# An antibody Fv against a bacterial CheW-like domain-containing protein

The target was a bacterial CheW-like domain-containing protein, possibly a single domain of it. None of these binders was made or assayed; all structures and binding effects are predictions.

Target sequence: MAQQYMPQQKTRTALVLFLKGVATPLLLYFDNPQAVYLEMKQLMKNPSPVLVEKEANGPVKKIAFVSTQISGVVLQDEVYV

Starting design: VH: QVQLVQSGAEVKKPGSSVKVSCKASGGISNNLNISWVRQAPGQGLEWMGWIIDGLGKTNYAQKFQGRVIITADESSNTAYMELNSLKSEDTAVYYCAKSVFVRESPDDPNPSYALHIWGQGTMVTVSS VL: DIVLTQTPLSLPVSLGDQASISCRSSQSISTDNIFSGLHWYLQKPGQSPKLLIYKASNRASGVPDRFSGSGSGTDFTLKISRVEAEDLGVYFCSQYEFFKSFTFGAGTKLELK

Modelled complex:
Amino acid sequence: MAQQYMPQQKTRTALVLFLKGVATPLLLYFDNPQAVYLEMKQLMKNPSPVLVEKEANGPVKKIAFVSTQISGVVLQDEVYV
Amino acid sequence: QVQLVQSGAEVKKPGSSVKVSCKASGGISNNLNISWVRQAPGQGLEWMGWIIDGLGKTNYAQKFQGRVIITADESSNTAYMELNSLKSEDTAVYYCAKSVFVRESPDDPNPSYALHIWGQGTMVTVSS
Amino acid sequence: DIVLTQTPLSLPVSLGDQASISCRSSQSISTDNIFSGLHWYLQKPGQSPKLLIYKASNRASGVPDRFSGSGSGTDFTLKISRVEAEDLGVYFCSQYEFFKSFTFGAGTKLELK
Repeated sequence: MAQQYMPQQKTRTALVLFLKGVATPLLLYFDNPQAVYLEMKQLMKNPSPVLVEKEANGPVKKIAFVSTQISGVVLQDEVYV
Repeated sequence: QVQLVQSGAEVKKPGSSVKVSCKASGGISNNLNISWVRQAPGQGLEWMGWIIDGLGKTNYAQKFQGRVIITADESSNTAYMELNSLKSEDTAVYYCAKSVFVRESPDDPNPSYALHIWGQGTMVTVSS
Repeated sequence: DIVLTQTPLSLPVSLGDQASISCRSSQSISTDNIFSGLHWYLQKPGQSPKLLIYKASNRASGVPDRFSGSGSGTDFTLKISRVEAEDLGVYFCSQYEFFKSFTFGAGTKLELK
């Protein structure tokens, strides 16, 4: 029933990075997004600023930001429809 | 593919509470970004609220504020919706739904955000 | 909160008819960024809703091209060029505010005359 609405879909995981003072969150893609997510959470616990530099796979290829500017991080499933 | 499997139907008396579960299975479990949506018989869809993993926060529609509690247990990949002080008008099918980014291709620079994966629904009947 | 008003609430058709469903928003909805969007869902009898159209005009994978969405700002339209039996059910428009809320219209039941 309705099989034409249930094709096999490709997926990936976005790391959604919220930075203080930046209205649009950054959508970042990594080979191991879970590991980066955990790293970002650990950095958020540390009050001392650290320069964070990452190479990524998506449209954003490189990013640098100060760890104390992180206001949130979310792993978000993504589906190509 | 991620599937959302909900707990079974319930019959409740007015004034009681109900807690519906929603287990994510069948795929990579990397977040519990779950909304709850209900549908009274013959009526439309009504968003109740969400929980978003990584934000540590919930948000509830104003109509349900104070009566609904949405929680998640990451160790079991299960979200819960508890509705308190039940009334007959709370009789409905309760759905959990997972929000995902949707886009046509990896090259699309602007994804959208949609309730794309839905549980099967849980009928809750509130009657004397 | 944003209110979505669908018209009509019931749309009786014959197979092969063109169908048109309207969704009007109480506030302007941007569809060209991540912060908001307008979607259409179809709920067939006994089933959960399924995403049909996203970002006002984009068909989800597997949705036939007889479905088209259009509109911007506060006025949005879903059209079916030739209704088939499998298209019967309830159509909902929906909007989101990014990581805040979702809203649904009341639904339009597409049914045979």

Binder residues carry H: for the heavy chain or L: for the light chain, and target residues have no prefix. Numbering runs sequentially along each chain and follows no antibody scheme.

In the starting design, CDR-H3 lay along the target's last strand, with H:Phe101 and H:Arg103 making backbone hydrogen bonds to Asp77, Val79 and Val81. H:Lys98 formed a salt bridge with Asp77, and H:Arg103 with Glu78. CDR-H1 met the same strand around Leu75, while light-chain loops covered a largely hydrophobic face including Phe18, Pro25 and Leu27. Each step was made on the working design, meaning the best so far, and compared with it.

## CDR-H3 and the light-chain loops

Step 1 changed H:valine 100 to glutamine and L:phenylalanine 35 to tyrosine, and came out behind in the prediction. The glutamine kept the valine's contact with Asp77 but lost Val79, while the tyrosine gained a hydrogen bond to Thr24 and left Pro25. Both mutations gave up nonpolar contact, which the new bond apparently did not repay.

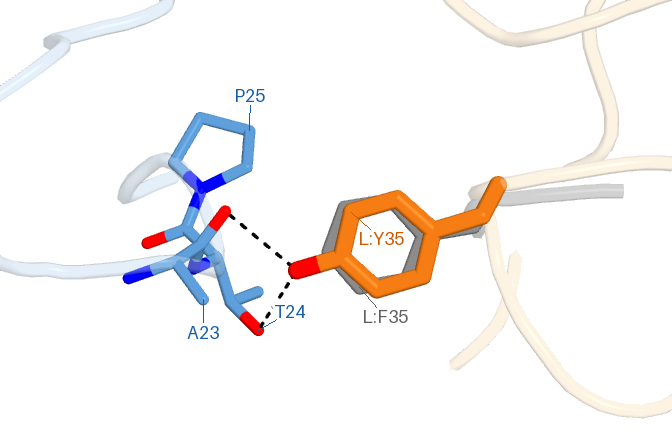
The L:phenylalanine 35 to tyrosine mutation near Ala23, Thr24 and Pro25, with the old side chain gray, the new one orange and target residues blue. The close-ups each come from a single predicted structure, whose polar contacts are dashed; some don't hold up in repeat predictions, and the text doesn't count them.

In step 2, H:phenylalanine 101 to methionine and L:phenylalanine 35 to proline made predicted affinity far lower. Methionine preserved the backbone bonds but no longer reached Ala14 or Val16, and proline let go of Thr24 and Pro25. Removing these rings probably left the hydrophobic face poorly covered.

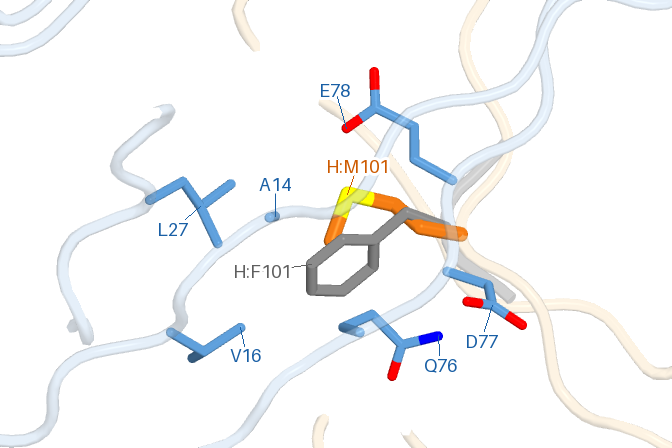
The H:phenylalanine 101 to methionine mutation among Ala14, Val16, Leu27, Gln76, Asp77 and Glu78.

Step 3, H:valine 100 to glutamate with H:serine 105 to isoleucine, was predicted to bind worse. The glutamate lost Val79 and put a negative charge beside Asp77, a likely source of repulsion. The isoleucine only grazed Tyr80, as the serine had.

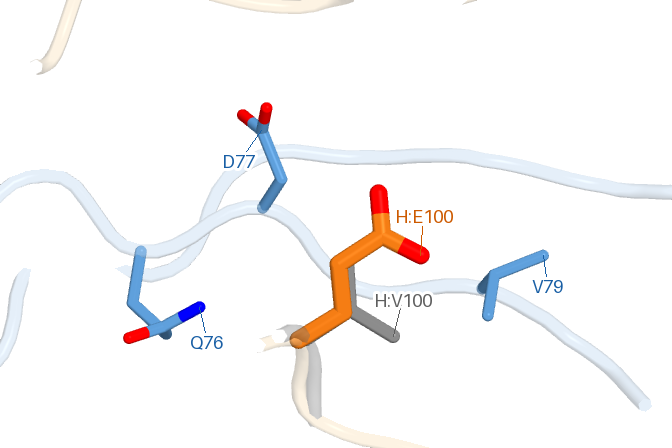
The H:valine 100 to glutamate mutation beside Gln76, Asp77 and Val79.

Step 4 paired H:valine 102 to arginine with L:phenylalanine 102 to methionine, and fell far behind in the prediction. The arginine lay against Val79 instead of Val81, the pose shifted, and H:Arg103 lost its Tyr80 contact and backbone bonding to Val81. Position L:102 had no stable target contact either way, though an indirect effect remained possible.

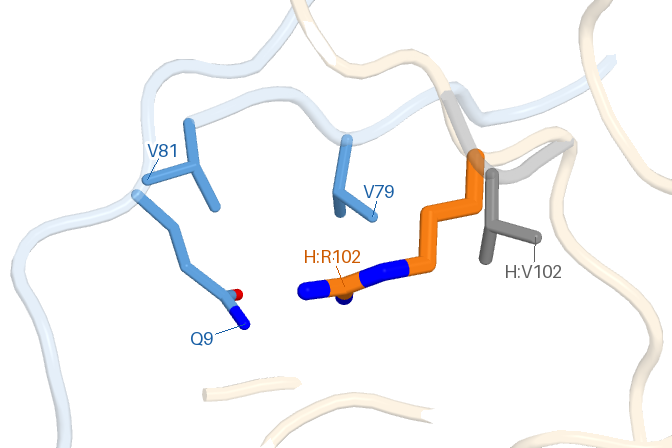
The H:valine 102 to arginine mutation near Gln9, Val79 and Val81.

## CDR-H1 and the interface rim

Step 5 changed H:asparagine 31 to histidine and H:glutamate 104 to arginine, leaving predicted affinity about the same. The histidine exchanged a hydrogen bond to the Leu75 backbone for packing against Tyr37 and Leu75. Position H:104 stayed at the fringe of Tyr80 and Val81 despite its reversed charge.

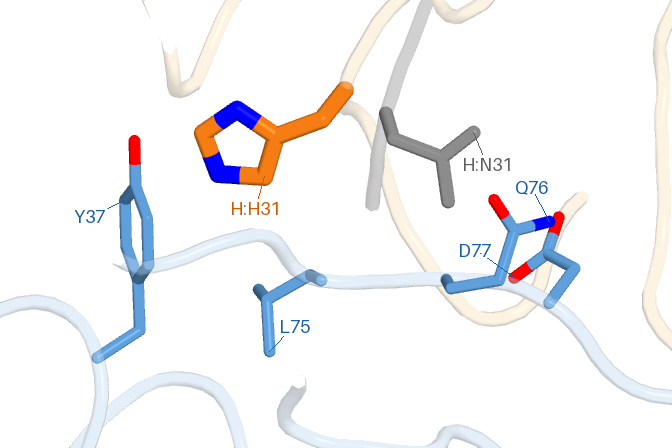
The H:asparagine 31 to histidine mutation with Tyr37, Leu75, Gln76 and Asp77.

Step 6 combined H:serine 105 to asparagine, H:histidine 116 to glutamine and L:serine 61 to glutamate, and finished roughly level in the prediction. The asparagine made no lasting contact, the glutamine gave up Val79 and a hydrogen bond to Gln9, and the glutamate moved from Val81 to Gln8. Gains elsewhere, including H:Ile52 against Val74, may have offset these losses. The starting design remained the working design.

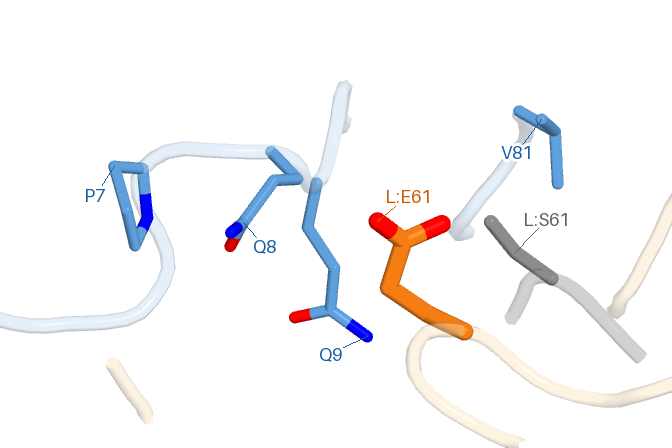
The L:serine 61 to glutamate mutation near Pro7, Gln8, Gln9 and Val81.

Step 7 joined H:asparagine 31 to histidine with H:proline 111 to valine, and came out ahead in the prediction. The histidine again rested against Tyr37 and Leu75, and the valine kept the proline's contact with Leu27. Comparison with step 5 hinted that the valine mattered, perhaps by freeing the loop backbone, but neither mutation was tested alone. Both entered the working design.

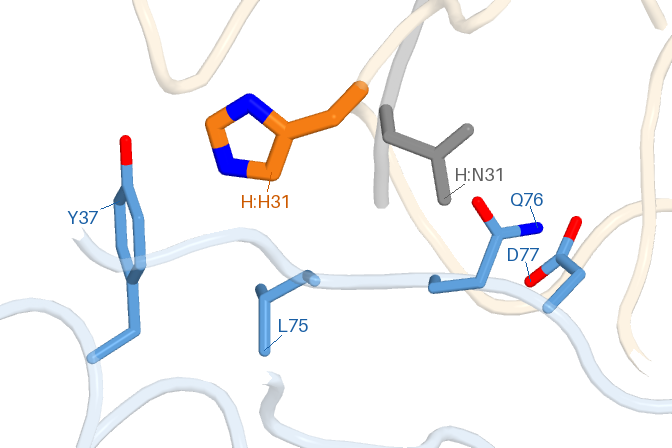
The H:asparagine 31 to histidine mutation beside Tyr37, Leu75, Gln76 and Asp77.

## The strand pairing and its flanks

Step 8 changed H:histidine 31 to isoleucine, H:phenylalanine 101 to asparagine and H:arginine 103 to histidine, and was predicted to bind far worse. No reliable binding arrangement emerged, so the new contacts could not be read. The mutations removed the ring against Ala14, Val16 and Leu27, the arginine that bonded to Glu78 and Tyr29, and the histidine against Tyr37. Their separate costs were unknown.

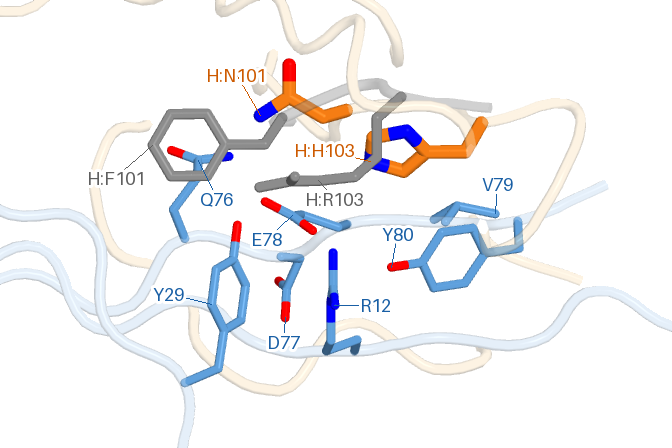
The H:arginine 103 to histidine and H:phenylalanine 101 to asparagine mutations with Arg12, Tyr29 and the Gln76 to Tyr80 stretch.

Predicted affinity was far lower in step 9, which made H:valine 100 to leucine and L:phenylalanine 99 to glutamate. Leucine retained the contacts with Asp77 and Val79, whereas glutamate lost the phenylalanine's hold on Phe18 and Val74. A charge in place of a ring at that hydrophobic patch was the likelier cause.

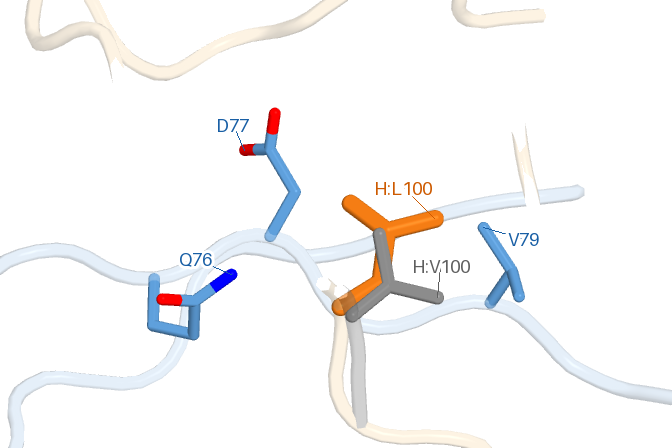
The H:valine 100 to leucine mutation beside Gln76, Asp77 and Val79.

Step 10 brought H:glutamate 104 to arginine and H:histidine 116 to tyrosine, and predicted affinity was higher. The arginine still only brushed Tyr80 and Val81, and the tyrosine met Val79 and Val81 as the histidine had. A larger ring might cover these valines better, but the contacts did not clearly explain the gain. Both mutations were carried forward.

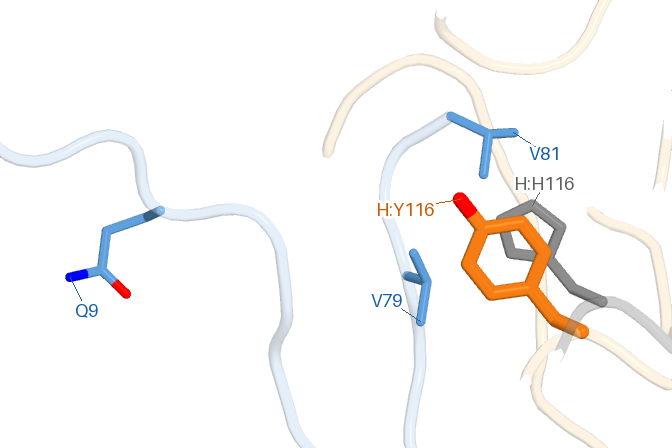
The H:histidine 116 to tyrosine mutation near Gln9, Val79 and Val81.

With H:asparagine 33 to glutamine and H:proline 106 to leucine, step 11 came out behind in the prediction. Glutamine preserved the hydrogen bonds to Gln76 and the Leu75 backbone. Leucine lay against Arg12 but lost the proline's backbone bond to that residue and its contact with Tyr80, suggesting that proline held this turn in a useful shape.

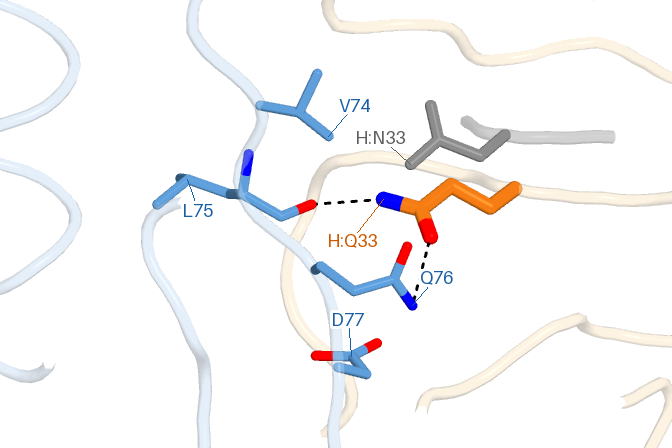
The H:asparagine 33 to glutamine mutation along Val74, Leu75, Gln76 and Asp77.

## CDR-L1 and the surroundings of Asp77

Step 12 introduced H:isoleucine 28 to threonine, L:isoleucine 34 to proline and L:phenylalanine 35 to tryptophan, and was predicted to bind better. Threonine replaced packing against Thr11 and Asp77 with a hydrogen bond to Asp77, and proline kept the Leu27 contact. Tryptophan held Thr24 and Pro25 while extending to Val16, Leu26 and Leu27. That broader coverage was a plausible contributor, although the credit could not be divided. All three joined the working design.

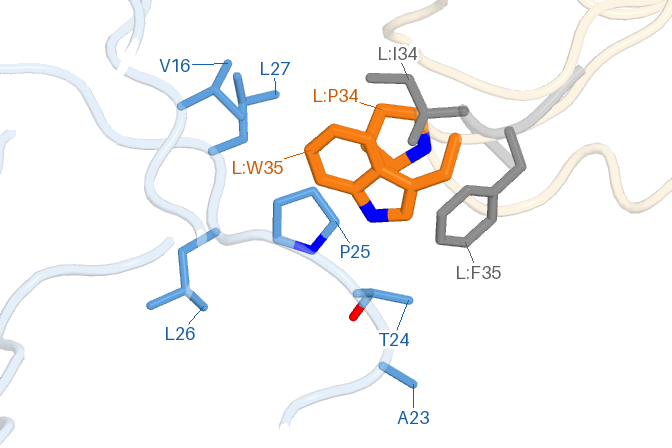
The L:phenylalanine 35 to tryptophan and L:isoleucine 34 to proline mutations against Val16 and the Ala23 to Leu27 stretch.

Step 13 changed H:threonine 28 to glutamine and H:serine 99 to aspartate, and predicted affinity was lower. The longer glutamine lost the bond to Asp77. Position H:99, previously in faint contact with Gln76, gained a backbone bond to it, but H:His31 lost bonds to Tyr37 and Leu75. A loosened CDR-H1 may have been responsible.

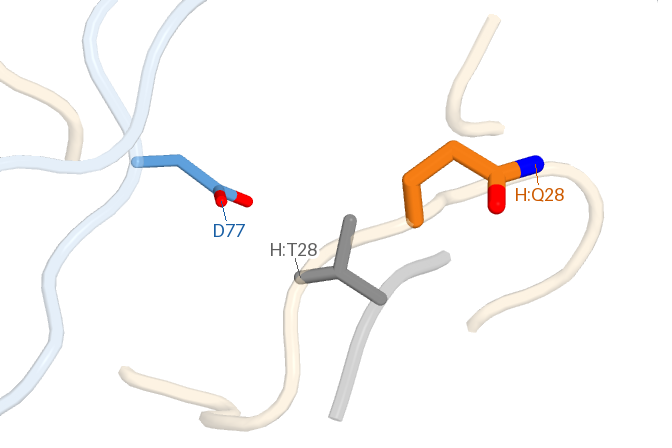
The H:threonine 28 to glutamine mutation near Asp77.

## The ends of the last strand and Leu27

Step 14, H:leucine 55 to phenylalanine with H:tyrosine 116 to phenylalanine, was predicted to bind about as well as the working design. The ring at H:55 added Gly72 and Val73 to the existing Val74 contact, and H:Phe116 stayed on Val79 and Val81. The tyrosine hydroxyl seemed dispensable, unless the two effects cancelled. Neither mutation was kept.

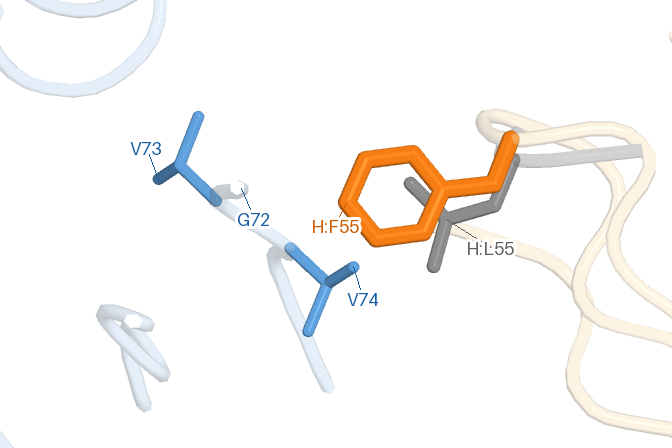
The H:leucine 55 to phenylalanine mutation over Gly72, Val73 and Val74.

Step 15 made H:arginine 104 to phenylalanine and H:valine 111 to serine, and trailed in the prediction. In the working design the arginine now hydrogen-bonded to the Val81 backbone, which a phenylalanine side chain cannot do. The small, polar serine scarcely reached Leu27, and L:Trp35 lost Val16. Either mutation could have contributed.

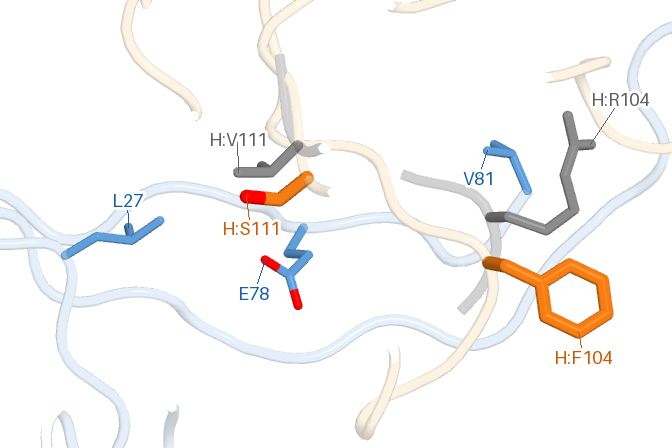
The H:arginine 104 to phenylalanine and H:valine 111 to serine mutations near Leu27, Glu78 and Val81.

Step 16 combined H:tyrosine 116 to phenylalanine with L:tyrosine 54 to glutamate, and was predicted to bind far worse. The phenylalanine kept Val79 and Val81 and added Tyr5. The glutamate, at a framework position, largely withdrew from Val81, and H:Arg104 lost its bond there. Since step 14 had tolerated H:Phe116, the glutamate was the stronger suspect, replacing a ring with a charge beside the nonpolar terminal valine.

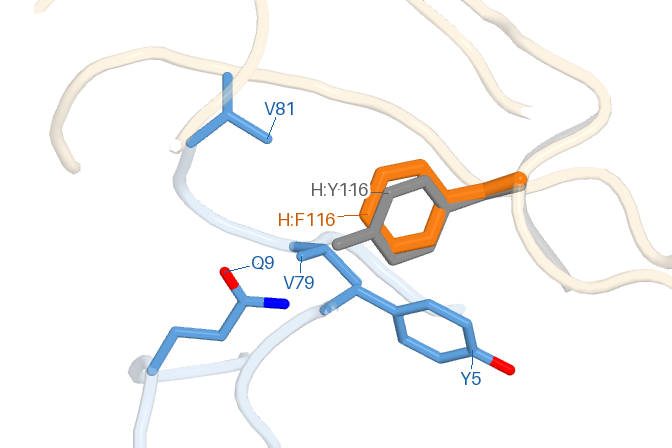
The H:tyrosine 116 to phenylalanine mutation with Tyr5, Gln9, Val79 and Val81.

## The final design

The best design overall came from step 12 and carried H:Thr28, H:His31, H:Arg104, H:Val111, H:Tyr116, L:Pro34 and L:Trp35. Its predicted affinity was far higher than the starting design's, and its interface was modelled with confidence.

Final design: VH: QVQLVQSGAEVKKPGSSVKVSCKASGGTSNHLNISWVRQAPGQGLEWMGWIIDGLGKTNYAQKFQGRVIITADESSNTAYMELNSLKSEDTAVYYCAKSVFVRRSPDDPNVSYALYIWGQGTMVTVSS VL: DIVLTQTPLSLPVSLGDQASISCRSSQSISTDNPWSGLHWYLQKPGQSPKLLIYKASNRASGVPDRFSGSGSGTDFTLKISRVEAEDLGVYFCSQYEFFKSFTFGAGTKLELK

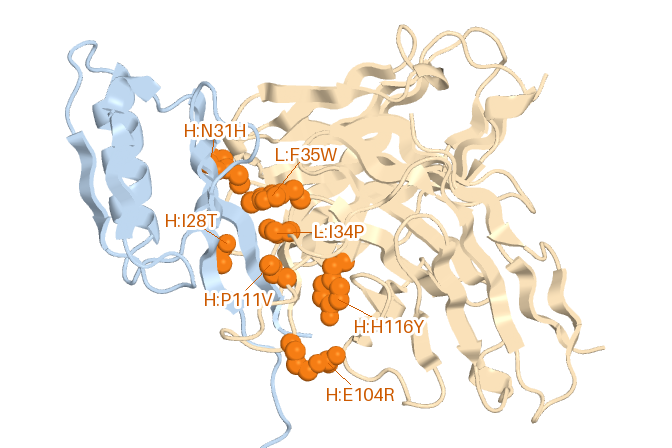
The whole final complex, with the target pale blue, the binder pale orange and side chains that differ from the start shown as orange spheres.

## What the target wants

The predictions favored a CDR-H3 paired with the backbone from Asp77 to Val81, with positive side chains at H:98 and H:103 meeting Asp77 and Glu78. Compact valines at H:100 and H:102 and proline at H:106 accompanied that pairing. In CDR-H1, a short hydrogen-bond donor at H:28 suited Asp77, and histidine at H:31 reached Tyr37 and Leu75.

On the hydrophobic face, they favored aromatic rings: H:Phe101 against Ala14, Val16 and Leu27, L:Trp35 across Thr24 to Leu27, and L:Phe99 against Phe18 and Val74, with nonpolar H:111 and L:34 on Leu27. Around Val81, they favored rings at L:54 and H:116 and a hydrogen-bond donor at H:104.

Because every step combined mutations, these preferences remained inferences. The predictions argued against acidic residues at H:100, L:54 or L:99, a long charged side chain at H:102, and giving up the rings that covered the hydrophobic face.